Target, a glutaredoxin domain-containing protein from Diacronema lutheri: MGDANAGIQILVTAMGSNALQVAETRKLVDLLLNKKVTFEQIDGSSDADLRNKMWEKSGKRSYPQIFLNGEFWGDLDMIQSLVDNNEFDKTFAAYMTGPTPRNTQQE

Starting binder, a nanobody: QVQLVESGGGLVQAGDSLRLSCAASGRSYLGILSGWFRQAPGKERERVASINILEGKIDYADSVKGRFTISRDNAKRTLYLQMNTLKPEDTAVYYCAAGLGLDYSYWGQGTQVTVSS

Predicted complex (target, then binder):
């Protein structure tokens, strides 16, 4: 896994010594689910070999981490920046399930 | 905030090679788009090479295909441009650029490359 992955993978933790990282992992998962993004979760506490390979690619030993097509992209702050700038939907449209519905949230 | 710093420029002879580096610093990552652009005196800035990690695409300007190779090292937060078989026409200021999303929002200050005949 980790060598030639297509799509979006996130390196996550459900348990850890750093409560902030656990909380940020939950926020990232919730954000992606709410945006209907298709992604794979890789639990770093359950697969140490894959976790270590992903940490090697990113150069950081932390959670959560976001990979696009096997390349490290960023973390929760980077996704949040796209959301805050209204760039998320058009950037990740190809990975969202079905057509993105128009909604009336501005109303 | 992305901060990009280019290095590796200089004066070389036609036929020589150079390797440009672009380091992202602070809390910065290279993002979805990363690329090299250049601007010669009196000309418009042009794209030389780019990587889009969301689409898995690498693009080159026709004038540099086969001579230049773009690559990135995410662990070092560094984008590279290997420039082989340099020509006087390659003389320009080379800029590194990156975009969190699908636009190049962040630019380096540039590094001069001068190729003498």
């Amino acid at each position: 896994m980790g060598d030639a992955n297509a799509g979006i993978q996130i390196l996550v933790t459900a348990m850890g010594s750093n409560a902030l990282q656990v909380a940020e992992t939950r926020k990232l998962v919730d954000l992606l689910l709410n945006k209907k993004v298709t992604f794979e979760q890789i639990d770093g506490s359950s697969d140490a070999d894959l976790r270590n390979k992903m940490w090697e690619k990113s150069g950081k030993r932390s959670y959560p981490q976001i990979f696009l097509n096997g390349e490290f992209w960023g973390d929760l702050d980077m996704i949040q920046s796209l959301v805050d700038n209204n760039e998320f939907d058009k950037t990740f449209a190809a990975y969202m399930t079905g057509p993105t519905p128009r909604n009336t949230q501005q109303e | 905030q992305v901060q990009l710093v280019e290095s590796g420029g200089g004066l070389v002879q036609a036929g020589d090679s150079l390797r440009l580096s672009c380091a992202a610093s602070g809390r910065s990552y290279l993002g979805i788009l990363s690329g090299w652009f250049r601007q010669a005196p009196g000309k418009e800035r042009e794209r030389v090479a780019s990587i889009n990690i969301l689409e898995g695409k690498i693009d080159y300007a026709d004038s540099v295909k086969g001579r230049f190779t773009i690559s990135r090292d995410n662990a070092k937060r560094t984008l590279y441009l290997q420039m082989n078989t340099l020509k006087p026409e390659d003389t320009a200021v080379y800029y590194c650029a990156a975009g969190l999303g699908l636009d190049y929002s962040y630019w380096g200050q540039g590094t001069q490359v001068t190729v003498s005949s």

Both chains are numbered sequentially, without antibody numbering. The site centers on the target's strand residues L68, E71, F72 and W73, flanked by helical M78, L82, T91 and Y95 and loop residues K60 and N69. All structures and outcomes here are a model's predictions, not experimental measurements.

Each design is compared with the current lead, initially the starting nanobody. Changed residues always belong to the binder, and the residues they touch belong to the target.

We begin with I32V in CDR1 and E55Y in CDR2. I32 rests against L68 and W73, while E55 only grazes N69. Predicted binding is much weaker. The model cannot place this variant reliably, so neither change can be singled out.

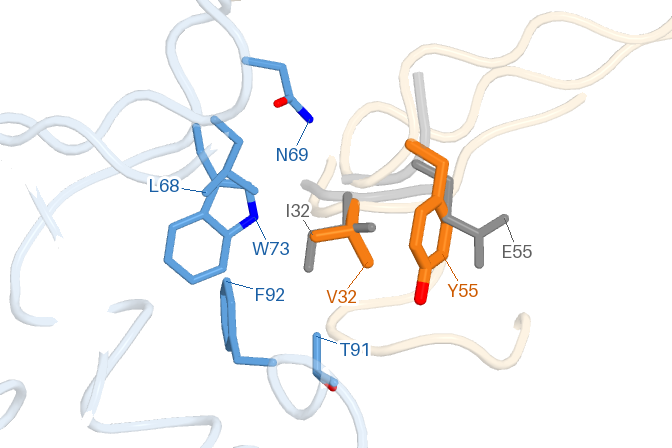
I32V and E55Y near target L68, N69 and W73, with old side chains gray, new ones orange and target residues blue. In every panel, a dashed line is a polar contact in that particular model; the description keeps to bonds found in a majority of the models.

The next design combines Y29D in CDR1 with L54D and G56L in CDR2. Y29 hydrogen-bonds to K60 and lies against F72, G74 and M78. L54 sits among L68, T91, F92 and Y95, and G56 skims N69. The set is computed to be highly unfavorable. No dependable pose emerges, plausibly because two charges now face largely nonpolar surfaces.

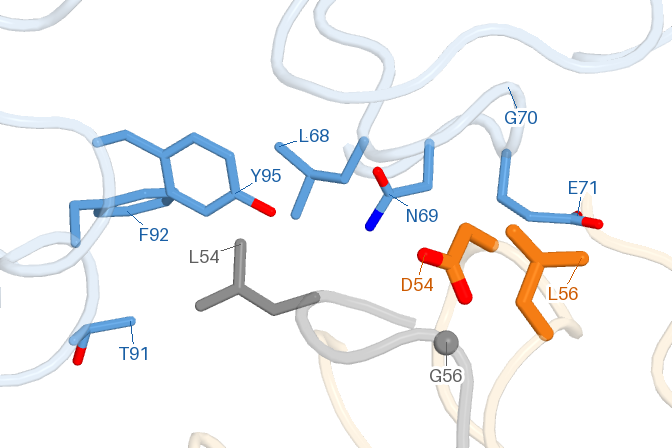
L54D and G56L, laid onto the earlier pose, near target L68, N69 and Y95.

Y29I, E55H and G56L again replace the tyrosine at K60 and the two residues bordering N69. Predicted affinity decreases. I29 touches W73 and M78 but loses K60 and F72, H55 makes no lasting contact, and L56 leans on N69. Losing the ring's reach may contribute.

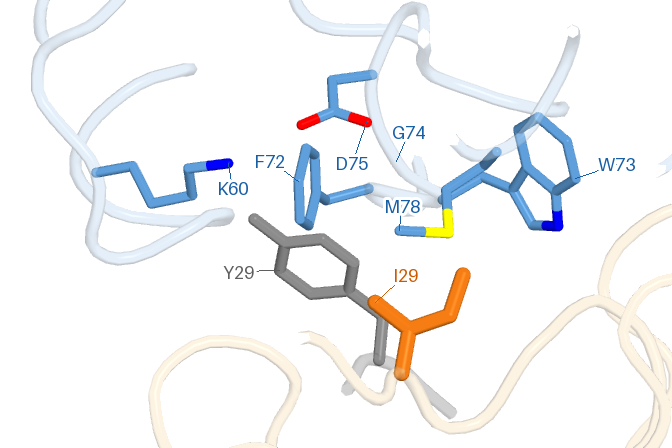
Y29I beside target K60, F72, W73 and M78.

In CDR3, L100 contacts W73, M78 and L82, and its backbone hydrogen-bonds to W73. L100W alone is predicted to impair binding severely. The binder's placement becomes uncertain, suggesting that an indole is too bulky here.

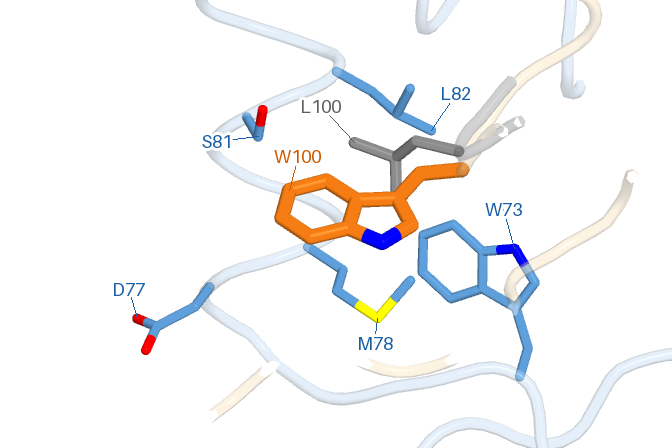
L100W beside target W73, M78 and L82.

L100I alters the same contact, this time with L102G and S105Y, also in CDR3. L102 touches T91, and S105 has no regular partner. Predicted affinity decreases sharply. With no trustworthy pose, the cause is unclear, though glycine removes a side chain and may loosen the loop.

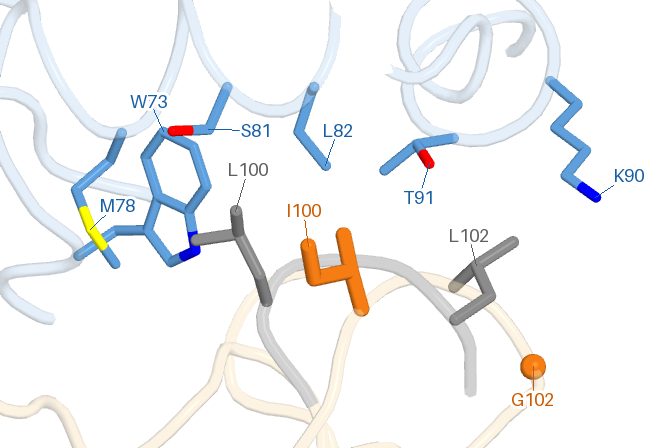
L100I and L102G, laid onto the earlier pose, near target W73, M78 and T91.

Y29L, L54W and L100I change one residue in each CDR, facing K60, Y95 and W73 respectively. Together they are computed to be strongly unfavorable. Again the model finds no convincing arrangement, and the three effects cannot be separated.

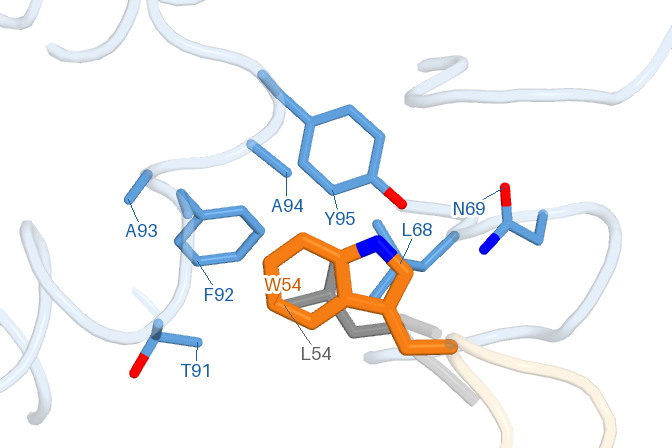
L54W near target L68, T91, F92 and Y95.

Now take L100I by itself, at the W73, M78 and L82 patch. Predicted binding is stronger, and this becomes the current lead. Isoleucine keeps all three neighbors, although the backbone hydrogen bond is no longer seen. Its branching may fit the patch better. The two previous losses therefore probably involve the accompanying changes.

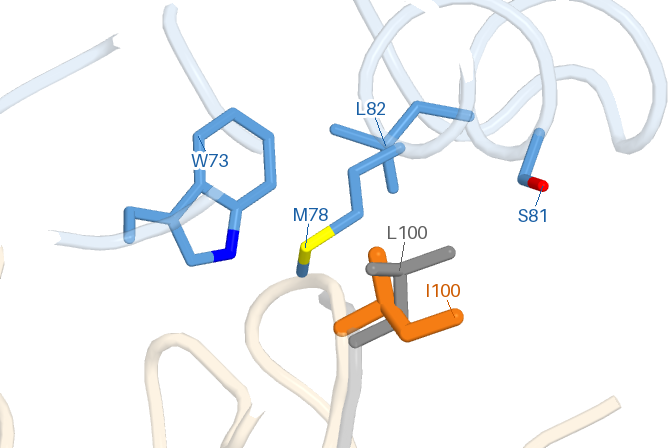
L100I against target W73, M78 and L82.

I32F and I53V alter two isoleucines that both contact L68 and W73. I53, in CDR2, also touches E71 and bonds to N69 through its backbone. The pair is predicted to impair binding greatly. No reliable pose remains; crowding at 32 and a gap at 53 are both possible.

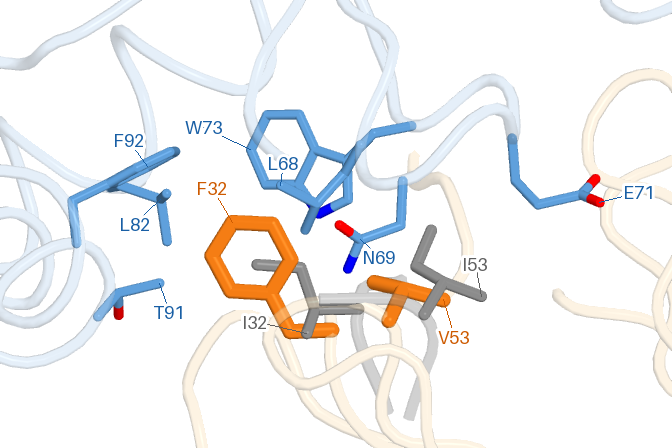
I32F and I53V near target L68, E71 and W73.

G56A and K57T lie at the edge of CDR2, where G56 brushes N69 and the binder's K57 has no consistent contact. Predicted affinity increases, and both changes join the current lead. Contacts are essentially unchanged and do not explain the gain.

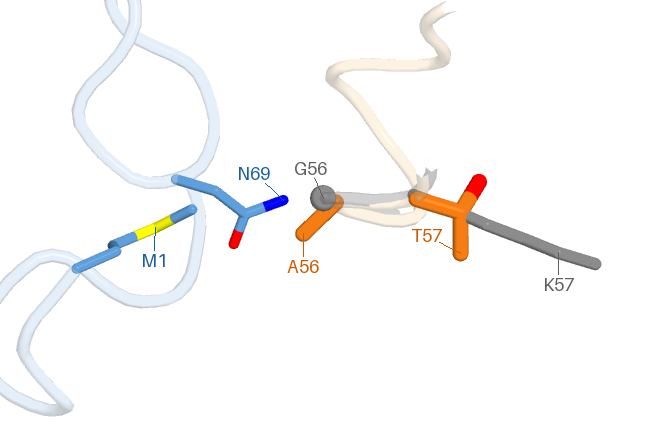
G56A and K57T near target M1 and N69.

L54Y replaces a leucine now nestled against T91, F92 and Y95. Predicted binding is far weaker. Tyrosine keeps the backbone bond to N69 and touches L68 and Y95, but loses T91 and F92. A long, polar-tipped ring probably fits this hollow poorly.

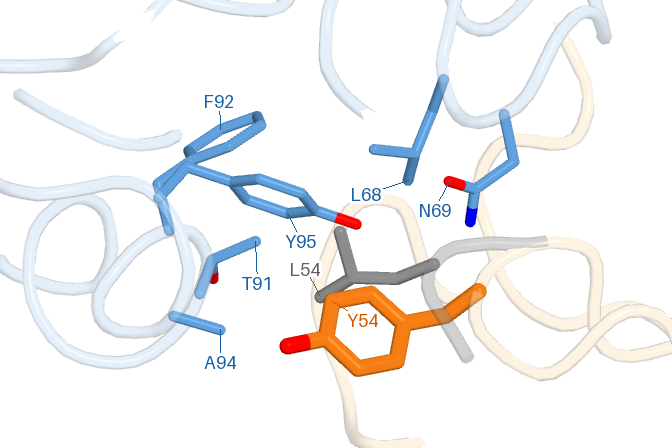
L54Y among target L68, T91, F92 and Y95.

Y29G removes the side chain that bonds to K60 and covers F72, G74 and M78. The change is computed to be unfavorable. Glycine makes no stable contact, and new packing by binder I32 on F92 and binder L54 on L68 apparently cannot compensate.

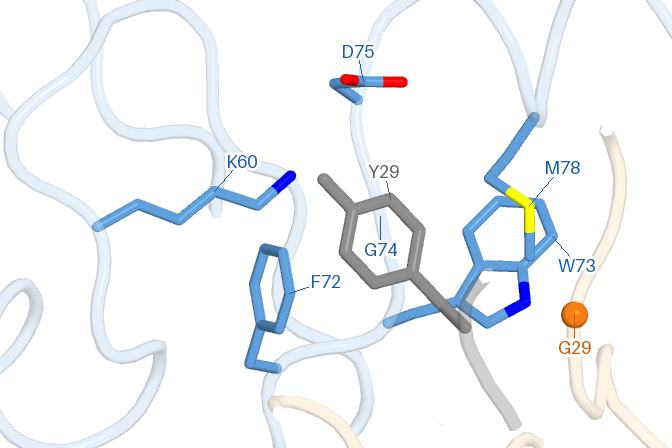
Y29G near target K60, F72 and M78.

Next come S28F and I32T in CDR1, with I53L. S28 has no steady partner, while both isoleucines contact L68 and W73. The combination is predicted to improve binding and becomes the current lead. F28 lies against D77, M78 and S81, T32 hydrogen-bonds to W73, and L53 retains the isoleucine's contacts. The added packing and new bond may both help, outweighing a lost hydrogen bond from binder N74 to E71.

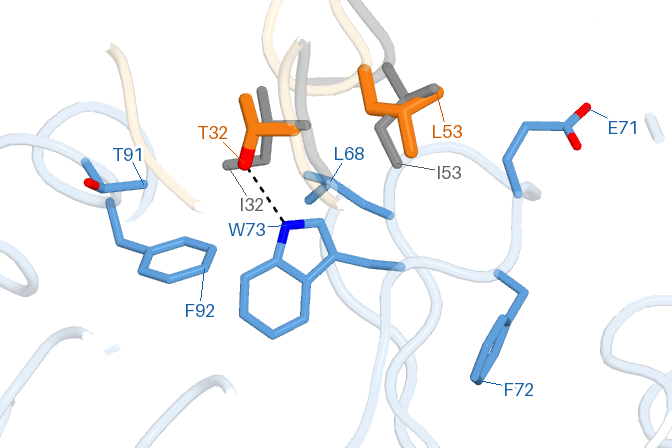
I53L and I32T beside target L68, E71 and W73.

R27K and L30F are both in CDR1. R27 forms a salt bridge with D77, and L30 makes no sustained contact. Predicted binding is stronger, so both are carried forward. K27 only brushes D75 and D77, and F30 stays off the target. Elsewhere, binder A56 moves from N69 to G2 and A4, and binder N74 bonds to the backbone of target K57. The benefit may be indirect, through a shift in pose.

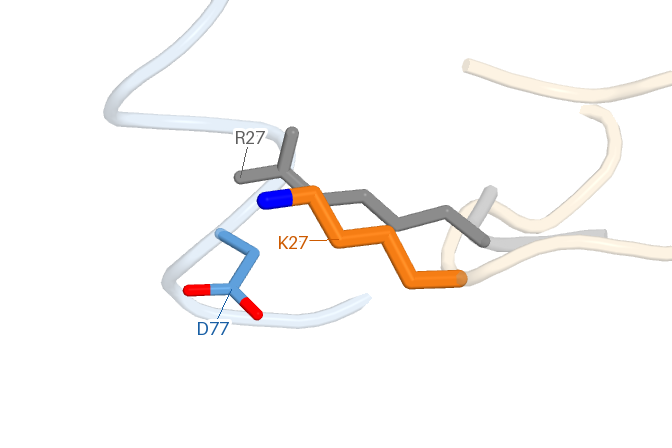
R27K near target D77.

F28N and A56G replace the ring on D77, M78 and S81 and the methyl group on G2 and A4. Predicted affinity decreases. N28 keeps only M78, and G56 has no steady contact. Either loss of packing could be responsible.

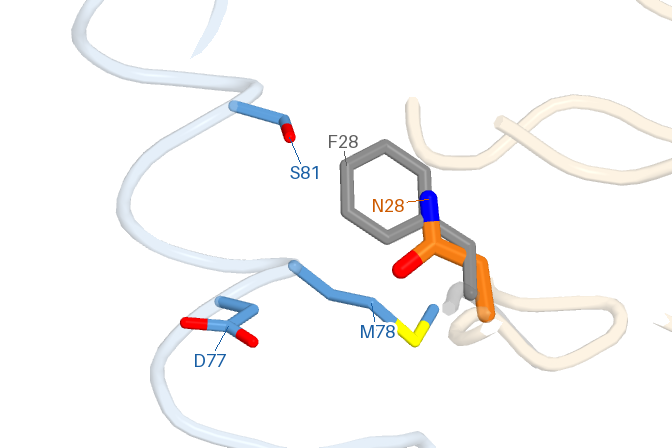
F28N beside target D77, M78 and S81.

L54F changes a leucine that currently contacts L68 and Y95. It is predicted to impair binding. Phenylalanine keeps both neighbors and the backbone bond to N69, and adds T91, so contacts alone do not explain the loss. As with tyrosine, a flat ring may suit the space less well than leucine.

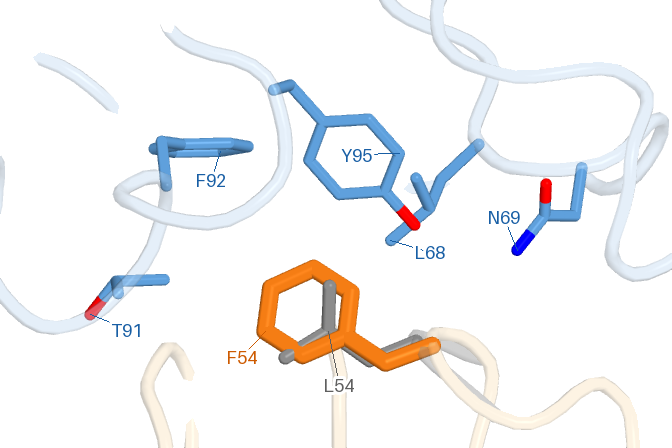
L54F among target L68, T91 and Y95.

K27R, Y29F and L53R come together. K27 grazes D75 and D77, Y29 bonds to K60, and L53 contacts L68, E71 and W73. The set is computed to be very unfavorable. R27 forms salt bridges with both aspartates but approaches the positive K60. F29 keeps its packing without the hydrogen bond, R53 loses L68 and E71, and binder F28 leaves its patch. The salt bridges apparently cannot offset these losses.

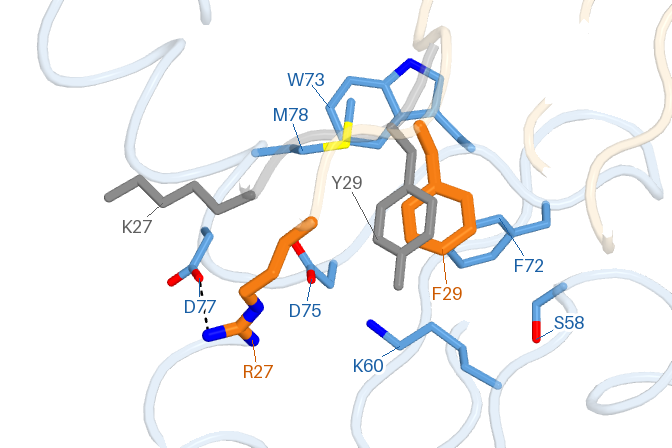
Y29F and K27R near target K60, F72, D75 and D77.

Y29W substitutes an indole for the tyrosine on K60, F72 and M78. Predicted binding is about the same, and the current lead stays. Tryptophan covers the same three residues without bonding to K60, suggesting that a large ring can make up for that bond.

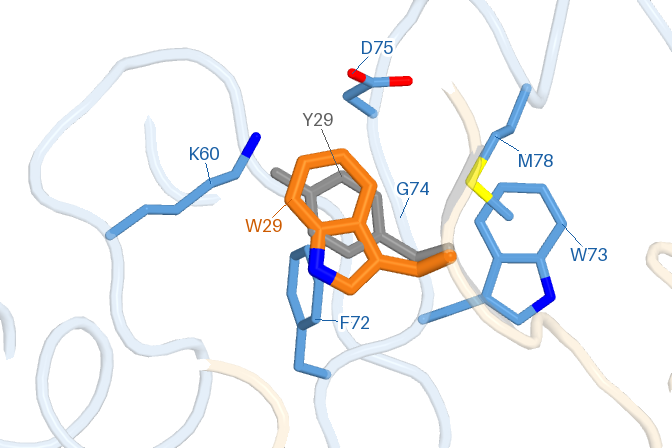
Y29W against target K60, F72 and M78.

L53Q and L102W replace the leucine on L68, E71 and W73 and the leucine on T91. Predicted affinity decreases steeply. Q53 bonds to the backbone of E71 and F72 but loses L68, while W102 touches T91 and bonds to the backbone of K90. Binder A56 leaves G2 and A4. The new bonds may not repay the disturbed packing.

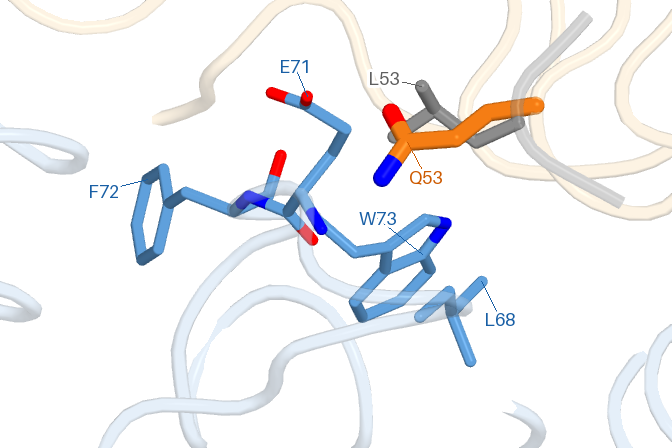
L53Q beside target L68, E71, F72 and W73.

L53Q, at that same strand contact, is also paired with E55D, where the glutamate just reaches A4. Predicted binding is weaker. Q53 makes the same backbone bonds and keeps L68 and W73, but D55 has no stable contact and binder A56 again leaves the target. Glutamine may be the shared liability, since burying an amide is costly, although it is never tested alone.

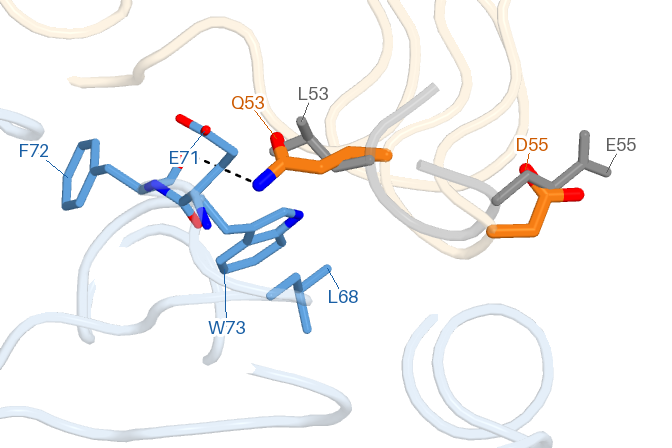
L53Q and E55D near target L68, E71 and W73.

The best design overall carries R27K, S28F, L30F, I32T, I53L, G56A, K57T and L100I. Its predicted binding is much stronger than that of the start, and its interface is modelled with confidence.

Final sequence: QVQLVESGGGLVQAGDSLRLSCAASGKFYFGTLSGWFRQAPGKERERVASINLLEATIDYADSVKGRFTISRDNAKRTLYLQMNTLKPEDTAVYYCAAGIGLDYSYWGQGTQVTVSS

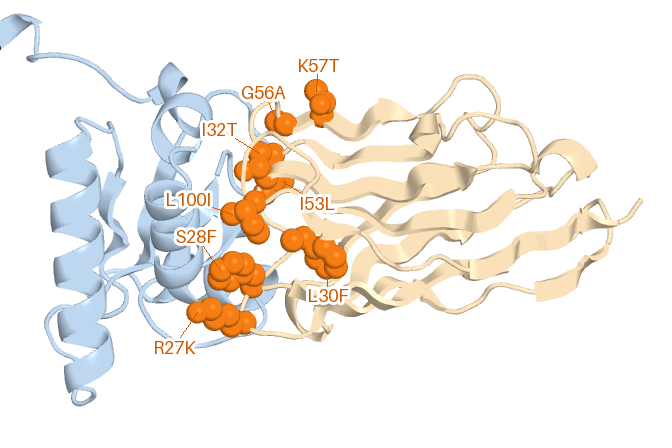
The final complex, with the target pale blue, the binder pale orange and side chains that differ from the start as orange spheres.

For this target, the predictions favor closely fitting nonpolar side chains around W73. The clearest preferences come from single changes: isoleucine at binder position 100 against W73, M78 and L82, leucine at 54 against L68 and Y95, and tyrosine or tryptophan at 29 across K60, F72 and M78.

Grouped changes give more tentative support to phenylalanine at 28 on the M78 helix, threonine at 32 bonding to W73, leucine at 53 along the strand, and alanine at 56 near the target's N-terminus. Leucine at 102 retains the T91 contact.

The predictions argue against tryptophan at 100, aromatic rings at 54 and glycine at 29, and less directly against polar or charged residues at 53. Extra hydrogen bonds and salt bridges are not expected to help when they come at the expense of this packing.